# Reading a minibinder interface on a lipoprotein from Phocaeicola vulgatus

The target is a lipoprotein from Phocaeicola vulgatus, or possibly one domain of it.

Target sequence: MATTLSGGKEFFILFDRDFKEIKRFGNHPVRGMTTEANDFMQLQGEMVSYKNSFYFASRFFGYLCRYDISDEEDVTLKWEKMLVEPVCNVYEANLARKKNNLDGFYGLTANDKYVFVTYSGELCYKAFENYSACTPKTLLGFSIDGELVGKYALEHQSMSVLLSQYTPQLYLLNCESECNVEIFEMDDILKAKL

Starting binder sequence: MKARRVDLRKDPDSPEVKRIRAEFAERAEQMQEEKQAIAEALKEALGAERATVRENPIRVDLADGTRYFVFERSYELIRKLARA

Predicted structure:
Amino acid sequence: MATTLSGGKEFFILFDRDFKEIKRFGNHPVRGMTTEANDFMQLQGEMVSYKNSFYFASRFFGYLCRYDISDEEDVTLKWEKMLVEPVCNVYEANLARKKNNLDGFYGLTANDKYVFVTYSGELCYKAFENYSACTPKTLLGFSIDGELVGKYALEHQSMSVLLSQYTPQLYLLNCESECNVEIFEMDDILKAKL
Amino acid sequence: MKARRVDLRKDPDSPEVKRIRAEFAERAEQMQEEKQAIAEALKEALGAERATVRENPIRVDLADGTRYFVFERSYELIRKLARA
Repeated sequence: MATTLSGGKEFFILFDRDFKEIKRFGNHPVRGMTTEANDFMQLQGEMVSYKNSFYFASRFFGYLCRYDISDEEDVTLKWEKMLVEPVCNVYEANLARKKNNLDGFYGLTANDKYVFVTYSGELCYKAFENYSACTPKTLLGFSIDGELVGKYALEHQSMSVLLSQYTPQLYLLNCESECNVEIFEMDDILKAKL
Repeated sequence: MKARRVDLRKDPDSPEVKRIRAEFAERAEQMQEEKQAIAEALKEALGAERATVRENPIRVDLADGTRYFVFERSYELIRKLARA
């Protein structure tokens, strides 16, 4: 899976096992973009594959989406979300966030039932002088069908989130202490939705 | 929602700490290997004779100044095995 395609109509490119292009797909997360938006920093995000599903979570905009890919020829948008409208200028080959844009997602993890992200929602200009100011304090969980299953305030800022492959646990890397991991039991997460 | 905190340095030999370290290390290793392969694949898809793979950040530069970046890497790539 490739990342953003500046100069293209589609936002994503699909490769096969031998890294040959199969097709291009996906809408740009910012409306009004043409085939010429080249500002790579503004369109970065996390990407995760799980079986036939592909997820993307934008770093600087609140865009999150799921595609399903069948037989490498059929790419289907299952759902997409824009938590808040992007505040930016789209100007020829450039995309520029305005200072009052809200930062998006830092971490993304998925399994057969859930998608979890760490979300910022902070004004992006705060990072100009304090690099960590926009690091997320919110964990969001969705079902694979895009239904919100939980929104949680984190005690500590976290950049990375990982669903364990071996246990019913979710790991968060704590930004405040070297080598600290916060472990949540999935049963506790699902019970706390109220 | 209640979380338990683990300091990976305090008990490095415990099975729990070893598993957590291994899961993150596996993701980081996969991410690094795939990043370079994706950049080369992009170069081919965009026209290899007019493209250059660069680092810091990993990207594909075209002769006309257009740049395609491989900043974000899935811990797993979406790939369909095209096997007949």

Every structure and every binding outcome here is computed, not measured, and any of them could be mistaken.

## The loop at 72 and the end of the second helix

The first mutant carries two edits: histidine in place of Glu72, in a loop of the binder, and glutamate in place of Ala82, near the end of its second helix. Neither old residue has a steady contact with the target. How do these edits alter the way the binder recognises the target, compared with the parent, meaning the best design so far (here, the starting design)?

Predicted recognition is essentially unchanged, so the parent stays. The new residues have no steady contact either, which probably explains the small effect, although the modelled pose does shift.

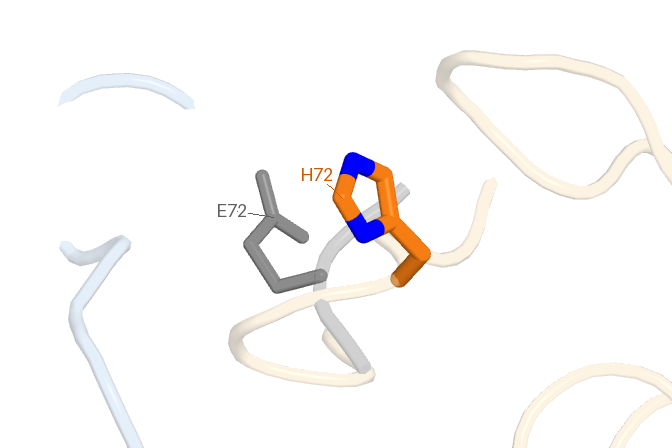
Close-up of histidine in place of Glu72, with the old side chain in gray and the new one in orange; target residues would be blue, but none is close enough to be drawn. These views use one predicted model apiece and draw its polar contacts as dashes; the description keeps to bonds found in a majority of the models.

## The long helix and the first strand

Phe24 sits on the binder's long first helix, against the target's Leu162, Tyr171 and Leu173. Classify the effect of tryptophan in place of Phe24 on interface affinity: enhancing, neutral or detrimental?

Detrimental, according to the prediction, and the parent is kept. The pose shifts, and Trp24 now meets the target's Ser160, Val161, Leu162 and Leu173 but no longer Tyr171. Tryptophan is larger than phenylalanine, and the extra bulk may be hard to fit here.

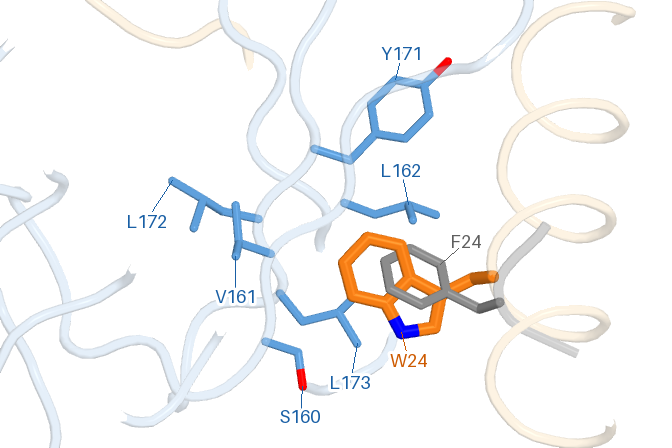
Close-up of tryptophan in place of Phe24, with the target's Ser160, Val161, Leu162, Tyr171, Leu172 and Leu173.

The next mutant pairs glutamine in place of Arg4, on the binder's first strand, with glycine in place of Ala82. Arg4 joins the target's Ile183 through a hydrogen bond between the two backbones; Ala82 has no steady contact. How would you describe the impact of this pair on binding?

Negative, most likely, so the parent again stays. The model does not settle on a placement that can be trusted, so there are no new contacts to read. The cause remains open, and neither edit can be blamed alone.

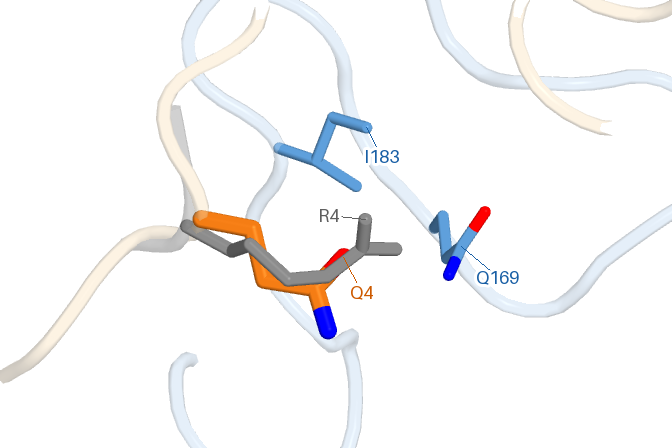
Close-up of glutamine in place of Arg4, with the target's Gln169 and Ile183.

Now take arginine in place of Ala22, on the long helix, together with aspartate in place of Glu72. Neither old residue has a steady contact with the target. Suppose both edits were present. Would this binder become a poorer binder of the target?

No, a better one is predicted, and this mutant becomes the parent. Arg22 only grazes the target's Tyr166, while Asp72 lies near the target's Glu46, a like charge. The pose shifts, and the binder's Glu23 now also meets the target's Tyr171. These contacts do not clearly explain the gain, and the two edits cannot be separated.

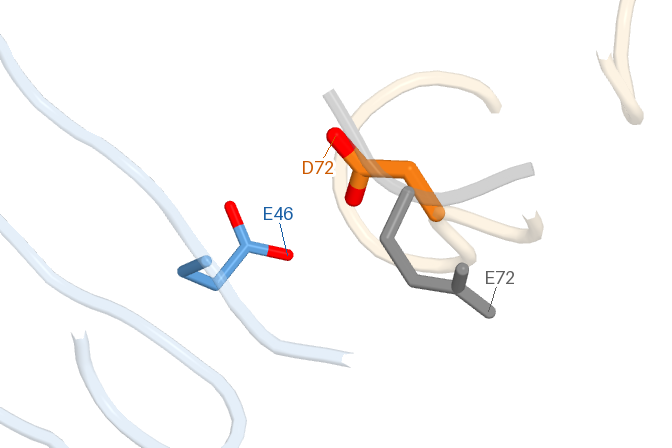
Close-up of aspartate in place of Glu72, with the target's Glu46.

In this new parent, Glu23 on the long helix hydrogen-bonds to the target's Ser164 and Tyr171 and to the backbone of Gln165, and also touches Tyr166. Would the mutant with arginine in place of Glu23 bind the target less well than the parent?

Yes, less well, by prediction, so the parent is unchanged. Arg23 keeps only light contact with Ser164, Tyr166 and Tyr171, and the hydrogen bonds are gone. Their loss is the likely reason, even though the binder's Arg5 gains a salt bridge with the target's Glu155.

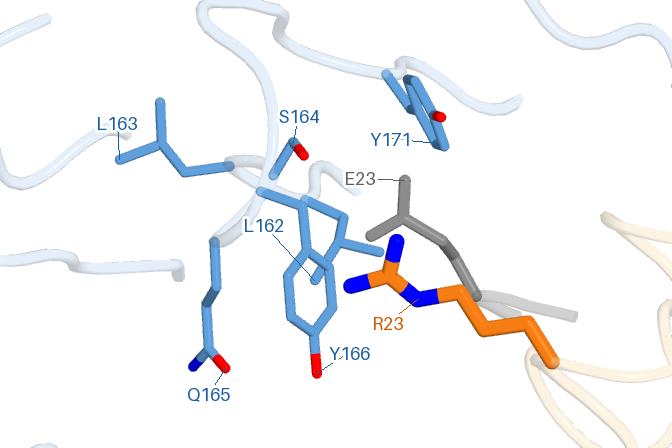
Close-up of arginine in place of Glu23, with the target's Leu162, Leu163, Ser164, Gln165, Tyr166 and Tyr171.

## The last residue of the chain

Ala84 ends the binder, in a loop, and only brushes the target's Cys179. How does leucine in place of Ala84 alter the way the binder recognises the target?

Recognition is predicted to improve, and the leucine is carried forward. Leu84 sits firmly against Cys179, plausibly because a larger nonpolar side chain covers more of it. Farther away, the binder's Arg27 gains a salt bridge with the target's Glu46, while a few contacts at the other end of the long helix are lost.

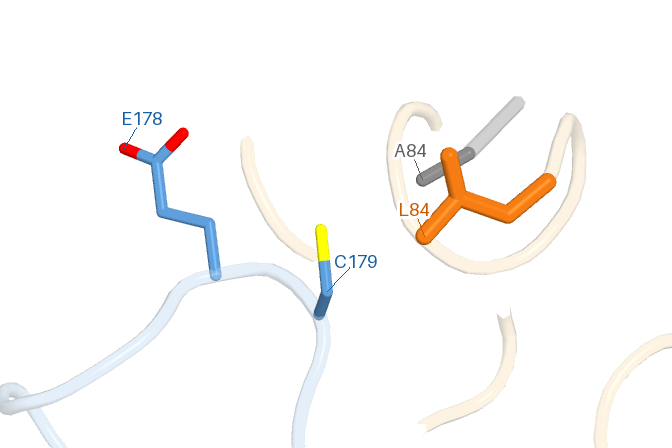
Close-up of leucine in place of Ala84, with the target's Glu178 and Cys179.

## The long helix beside the second helix

Position 24 comes up again. In the current parent, Phe24 touches the target's Leu162, Tyr171, Leu173 and Val181. Classify the effect of leucine in place of Phe24 on interface affinity: enhancing, neutral or detrimental?

Enhancing, on the model's evidence, and the mutant becomes the parent. Leu24 itself touches only Leu173, so the gain does not come from more contacts at this position. The pose shifts, and the binder's Val6 adds a backbone hydrogen bond with the target's Asn180. A smaller nonpolar side chain may simply fit better, which agrees with the result for tryptophan.

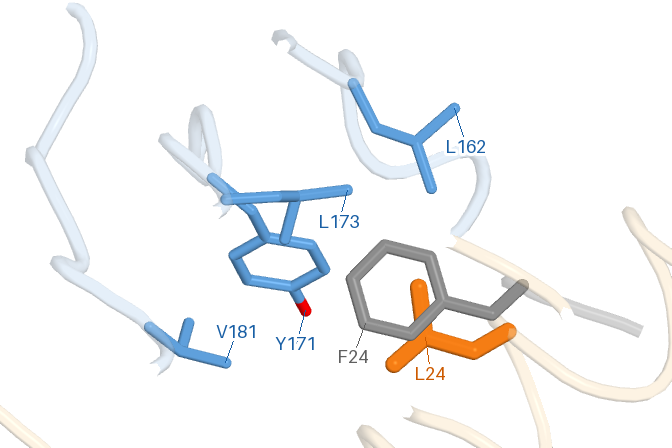
Close-up of leucine in place of Phe24, with the target's Leu162, Tyr171, Leu173 and Val181.

Two edits follow together: aspartate in place of Glu23, which holds the hydrogen bonds described earlier, and tyrosine in place of Ile78, a second-helix residue resting on the target's Leu173. How would you describe the impact of this pair on binding?

Positive, most likely, and both edits are kept. Asp23 retains the hydrogen bonds to Ser164, Tyr171 and the backbone of Gln165. Tyr78 touches Leu162 and Leu173, and its side chain hydrogen-bonds to the backbone of Val161. That added bond may help, but the pair was modelled only as a pair, so the credit is shared.

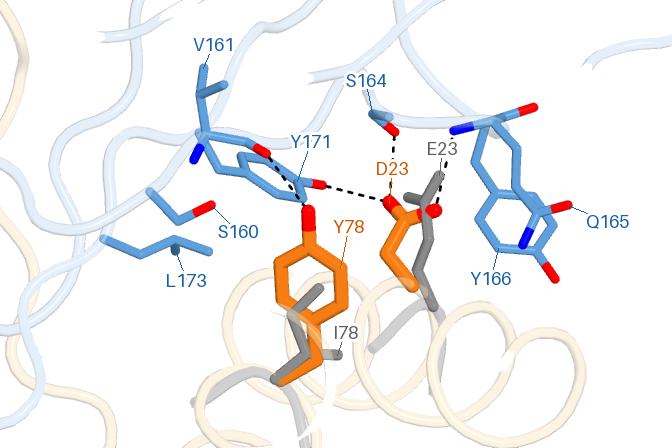
Close-up of aspartate in place of Glu23 and tyrosine in place of Ile78, with the target's Ser160, Val161, Ser164, Gln165, Tyr166, Tyr171 and Leu173.

## The loop at 72 and the face of the second helix

Now phenylalanine stands in place of Asp72, the loop residue near the target's Glu46, and leucine in place of Tyr78, with the contacts just described. Suppose both edits were present. Would this binder become a poorer binder of the target?

Yes, a much poorer one, as modelled, and the parent stands. Phe72 only skims Glu46, and Leu78 only skims Leu173. Leucine cannot replace tyrosine's hydrogen bond, which may contribute, but this mutant does not show how the harm divides between the edits.

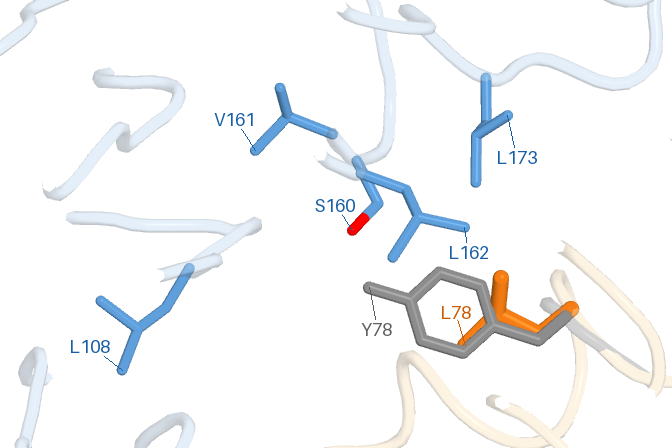
Close-up of leucine in place of Tyr78, with the target's Leu108, Ser160, Val161, Leu162 and Leu173.

Leu81, near the end of the second helix, lies against the target's Leu173, Cys175 and Asn180. Would the mutant with glutamate in place of Leu81 bind the target less well than the parent?

Yes, less well is the expectation, so Leu81 stays. The pose shifts, and Glu81 touches Cys179 and hydrogen-bonds to its backbone. The likely cost is that a charged side chain has replaced a nonpolar one that rested on Leu173 and Cys175.

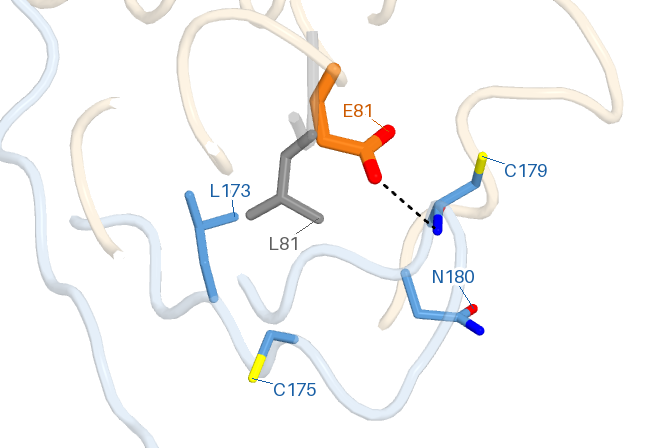
Close-up of glutamate in place of Leu81, with the target's Leu173, Cys175, Cys179 and Asn180.

## The first residues and the fourth strand

The next mutant has tyrosine in place of Lys2, which lightly touches the target's Glu155 and Phe184, and isoleucine in place of Phe69, a fourth-strand residue against the target's Phe40. How do these edits alter the way the binder recognises the target?

Recognition is predicted to worsen, and the parent remains. Tyr2 still grazes Phe184 but not Glu155, and Ile69 still meets Phe40. Nearby, the binder's Tyr68 loses its hydrogen bonds to the backbones of the target's Thr4 and Ser6. That loss may matter, but it cannot be traced to one edit.

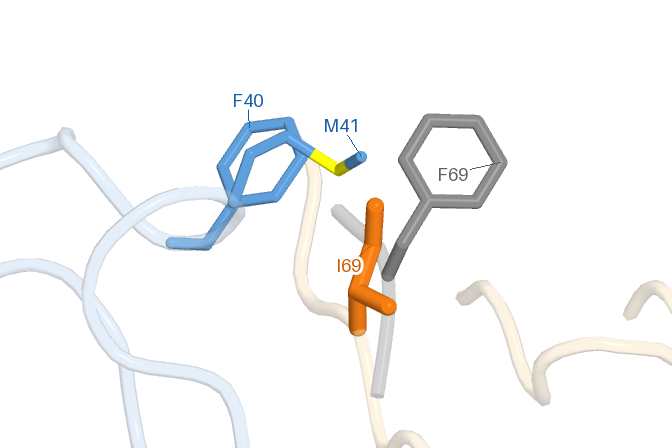
Close-up of isoleucine in place of Phe69, with the target's Phe40 and Met41.

## The far end and middle of the long helix

Ala41, toward the far end of the long helix, sits against the target's Phe15 and Phe19. Classify the effect of glutamate in place of Ala41 on interface affinity: enhancing, neutral or detrimental?

Strongly detrimental, the model suggests, so the alanine is retained. Glu41 forms a salt bridge with the target's Lys20 and still touches Phe19, but it loses Phe15. A charged group is poorly suited to a site lined by two phenylalanines, and the salt bridge apparently does not make up for that.

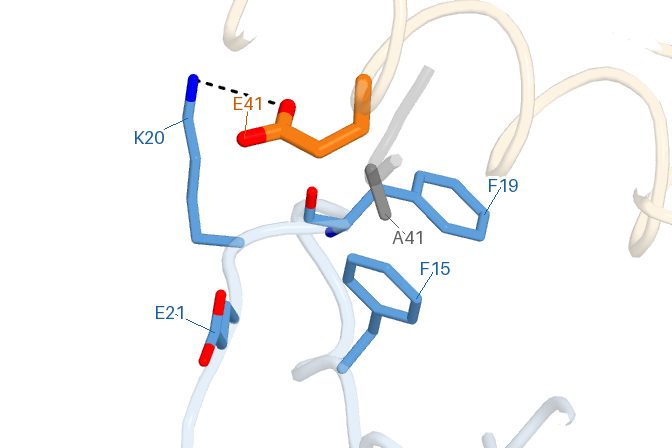
Close-up of glutamate in place of Ala41, with the target's Phe15, Phe19, Lys20 and Glu21.

Glu26, in the middle of the same helix, hydrogen-bonds to the target's Gln165 and Tyr166. How would you describe the impact of proline in place of Glu26 on binding?

Strongly negative, most likely, and the parent is kept. Pro26 only grazes Gln165. Its side chain cannot form hydrogen bonds, so losing both of them is a probable cause.

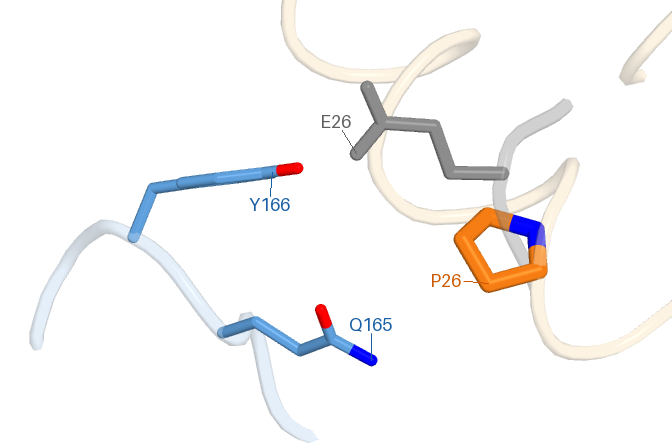
Close-up of proline in place of Glu26, with the target's Gln165 and Tyr166.

## The loop at 72 and two helix positions

Asp72, still close to the target's Glu46, is now edited by itself. Suppose tyrosine were present in place of Asp72. Would this binder become a poorer binder of the target?

Yes, a poorer one, by prediction, and Asp72 remains. Tyr72 gains contact with the target's Met47, and the neighbouring Arg73 gains a salt bridge with Glu46. Those local gains do not explain the result; some contacts around the binder's Arg5, Glu16 and Ile20 are lost.

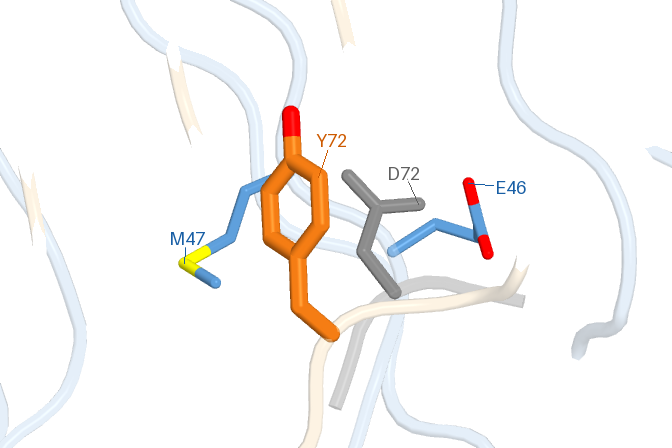
Close-up of tyrosine in place of Asp72, with the target's Glu46 and Met47.

Finally, phenylalanine replaces Arg27, which touches the target's Leu162, and valine replaces Ala41, which touches Phe15 and Phe19. Would the mutant with both edits bind the target less well than the parent?

Yes, far less well, if the model is right, so the parent stands. Phe27 and Val41 keep the same target neighbours as the residues they replace, so the local contacts do not explain the drop. Nor can it be assigned to either edit.

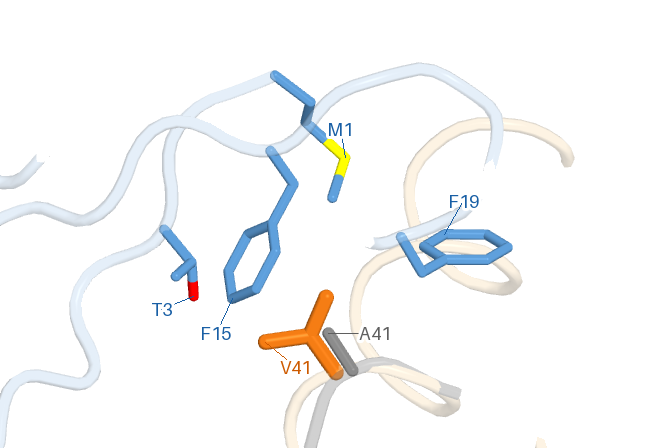
Close-up of valine in place of Ala41, with the target's Met1, Thr3, Phe15 and Phe19.

## The whole interface

The best design is the mutant with Asp23 and Tyr78, which also carries Arg22, Leu24, Asp72 and Leu84. It is predicted to bind far better than the starting design.

Final binder sequence: MKARRVDLRKDPDSPEVKRIRRDLAERAEQMQEEKQAIAEALKEALGAERATVRENPIRVDLADGTRYFVFDRSYELYRKLARL

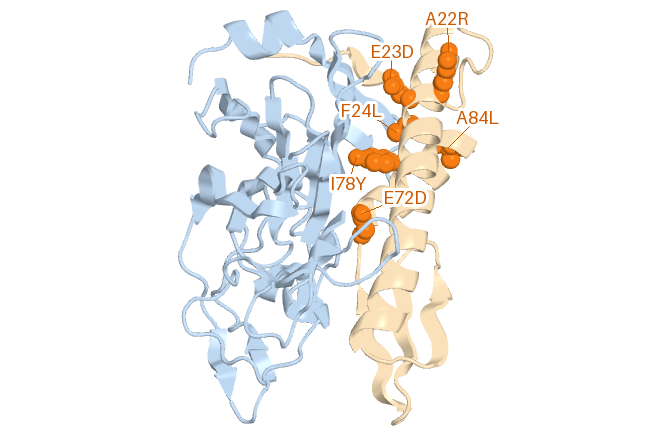
The whole final complex, with the target in pale blue, the binder in pale orange and the side chains that differ from the start as orange spheres.

## What this target wants from a binder

The predictions favor a long helix with different chemistry along its length. Position 23 needs an acid to hydrogen-bond with the target's Ser164, Tyr171 and Gln165: arginine does worse, while aspartate appears only in a favorable pair. Glu26 should stay, and proline, which also tends to disrupt helices, should be avoided. At position 24, near Leu162 and Leu173, leucine is favored over phenylalanine, and tryptophan is disfavored. Position 41 faces Phe15 and Phe19 and suits a small alanine. Glutamate is harmful there; valine is doubtful, having been modelled only alongside the Arg27 edit.

On the second helix, Leu81 should remain nonpolar. Tyrosine at 78 looks useful for its bond to the backbone of Val161, though no mutant isolates it. At the chain's end, leucine at 84 is favored against Cys179. At 72, aspartate is the safer choice: tyrosine alone does worse, even though the acid sits near Glu46 and the contacts offer no clear reason.

The first strand pairs with the target largely through its backbone, at Arg4 and Val6, so its side chains say little about that pairing. Tyr68 and Phe69 also contact the target in the final model, but their individual value is unresolved. Above all, a new contact or salt bridge does not guarantee better predicted binding if it disturbs a site that already fits.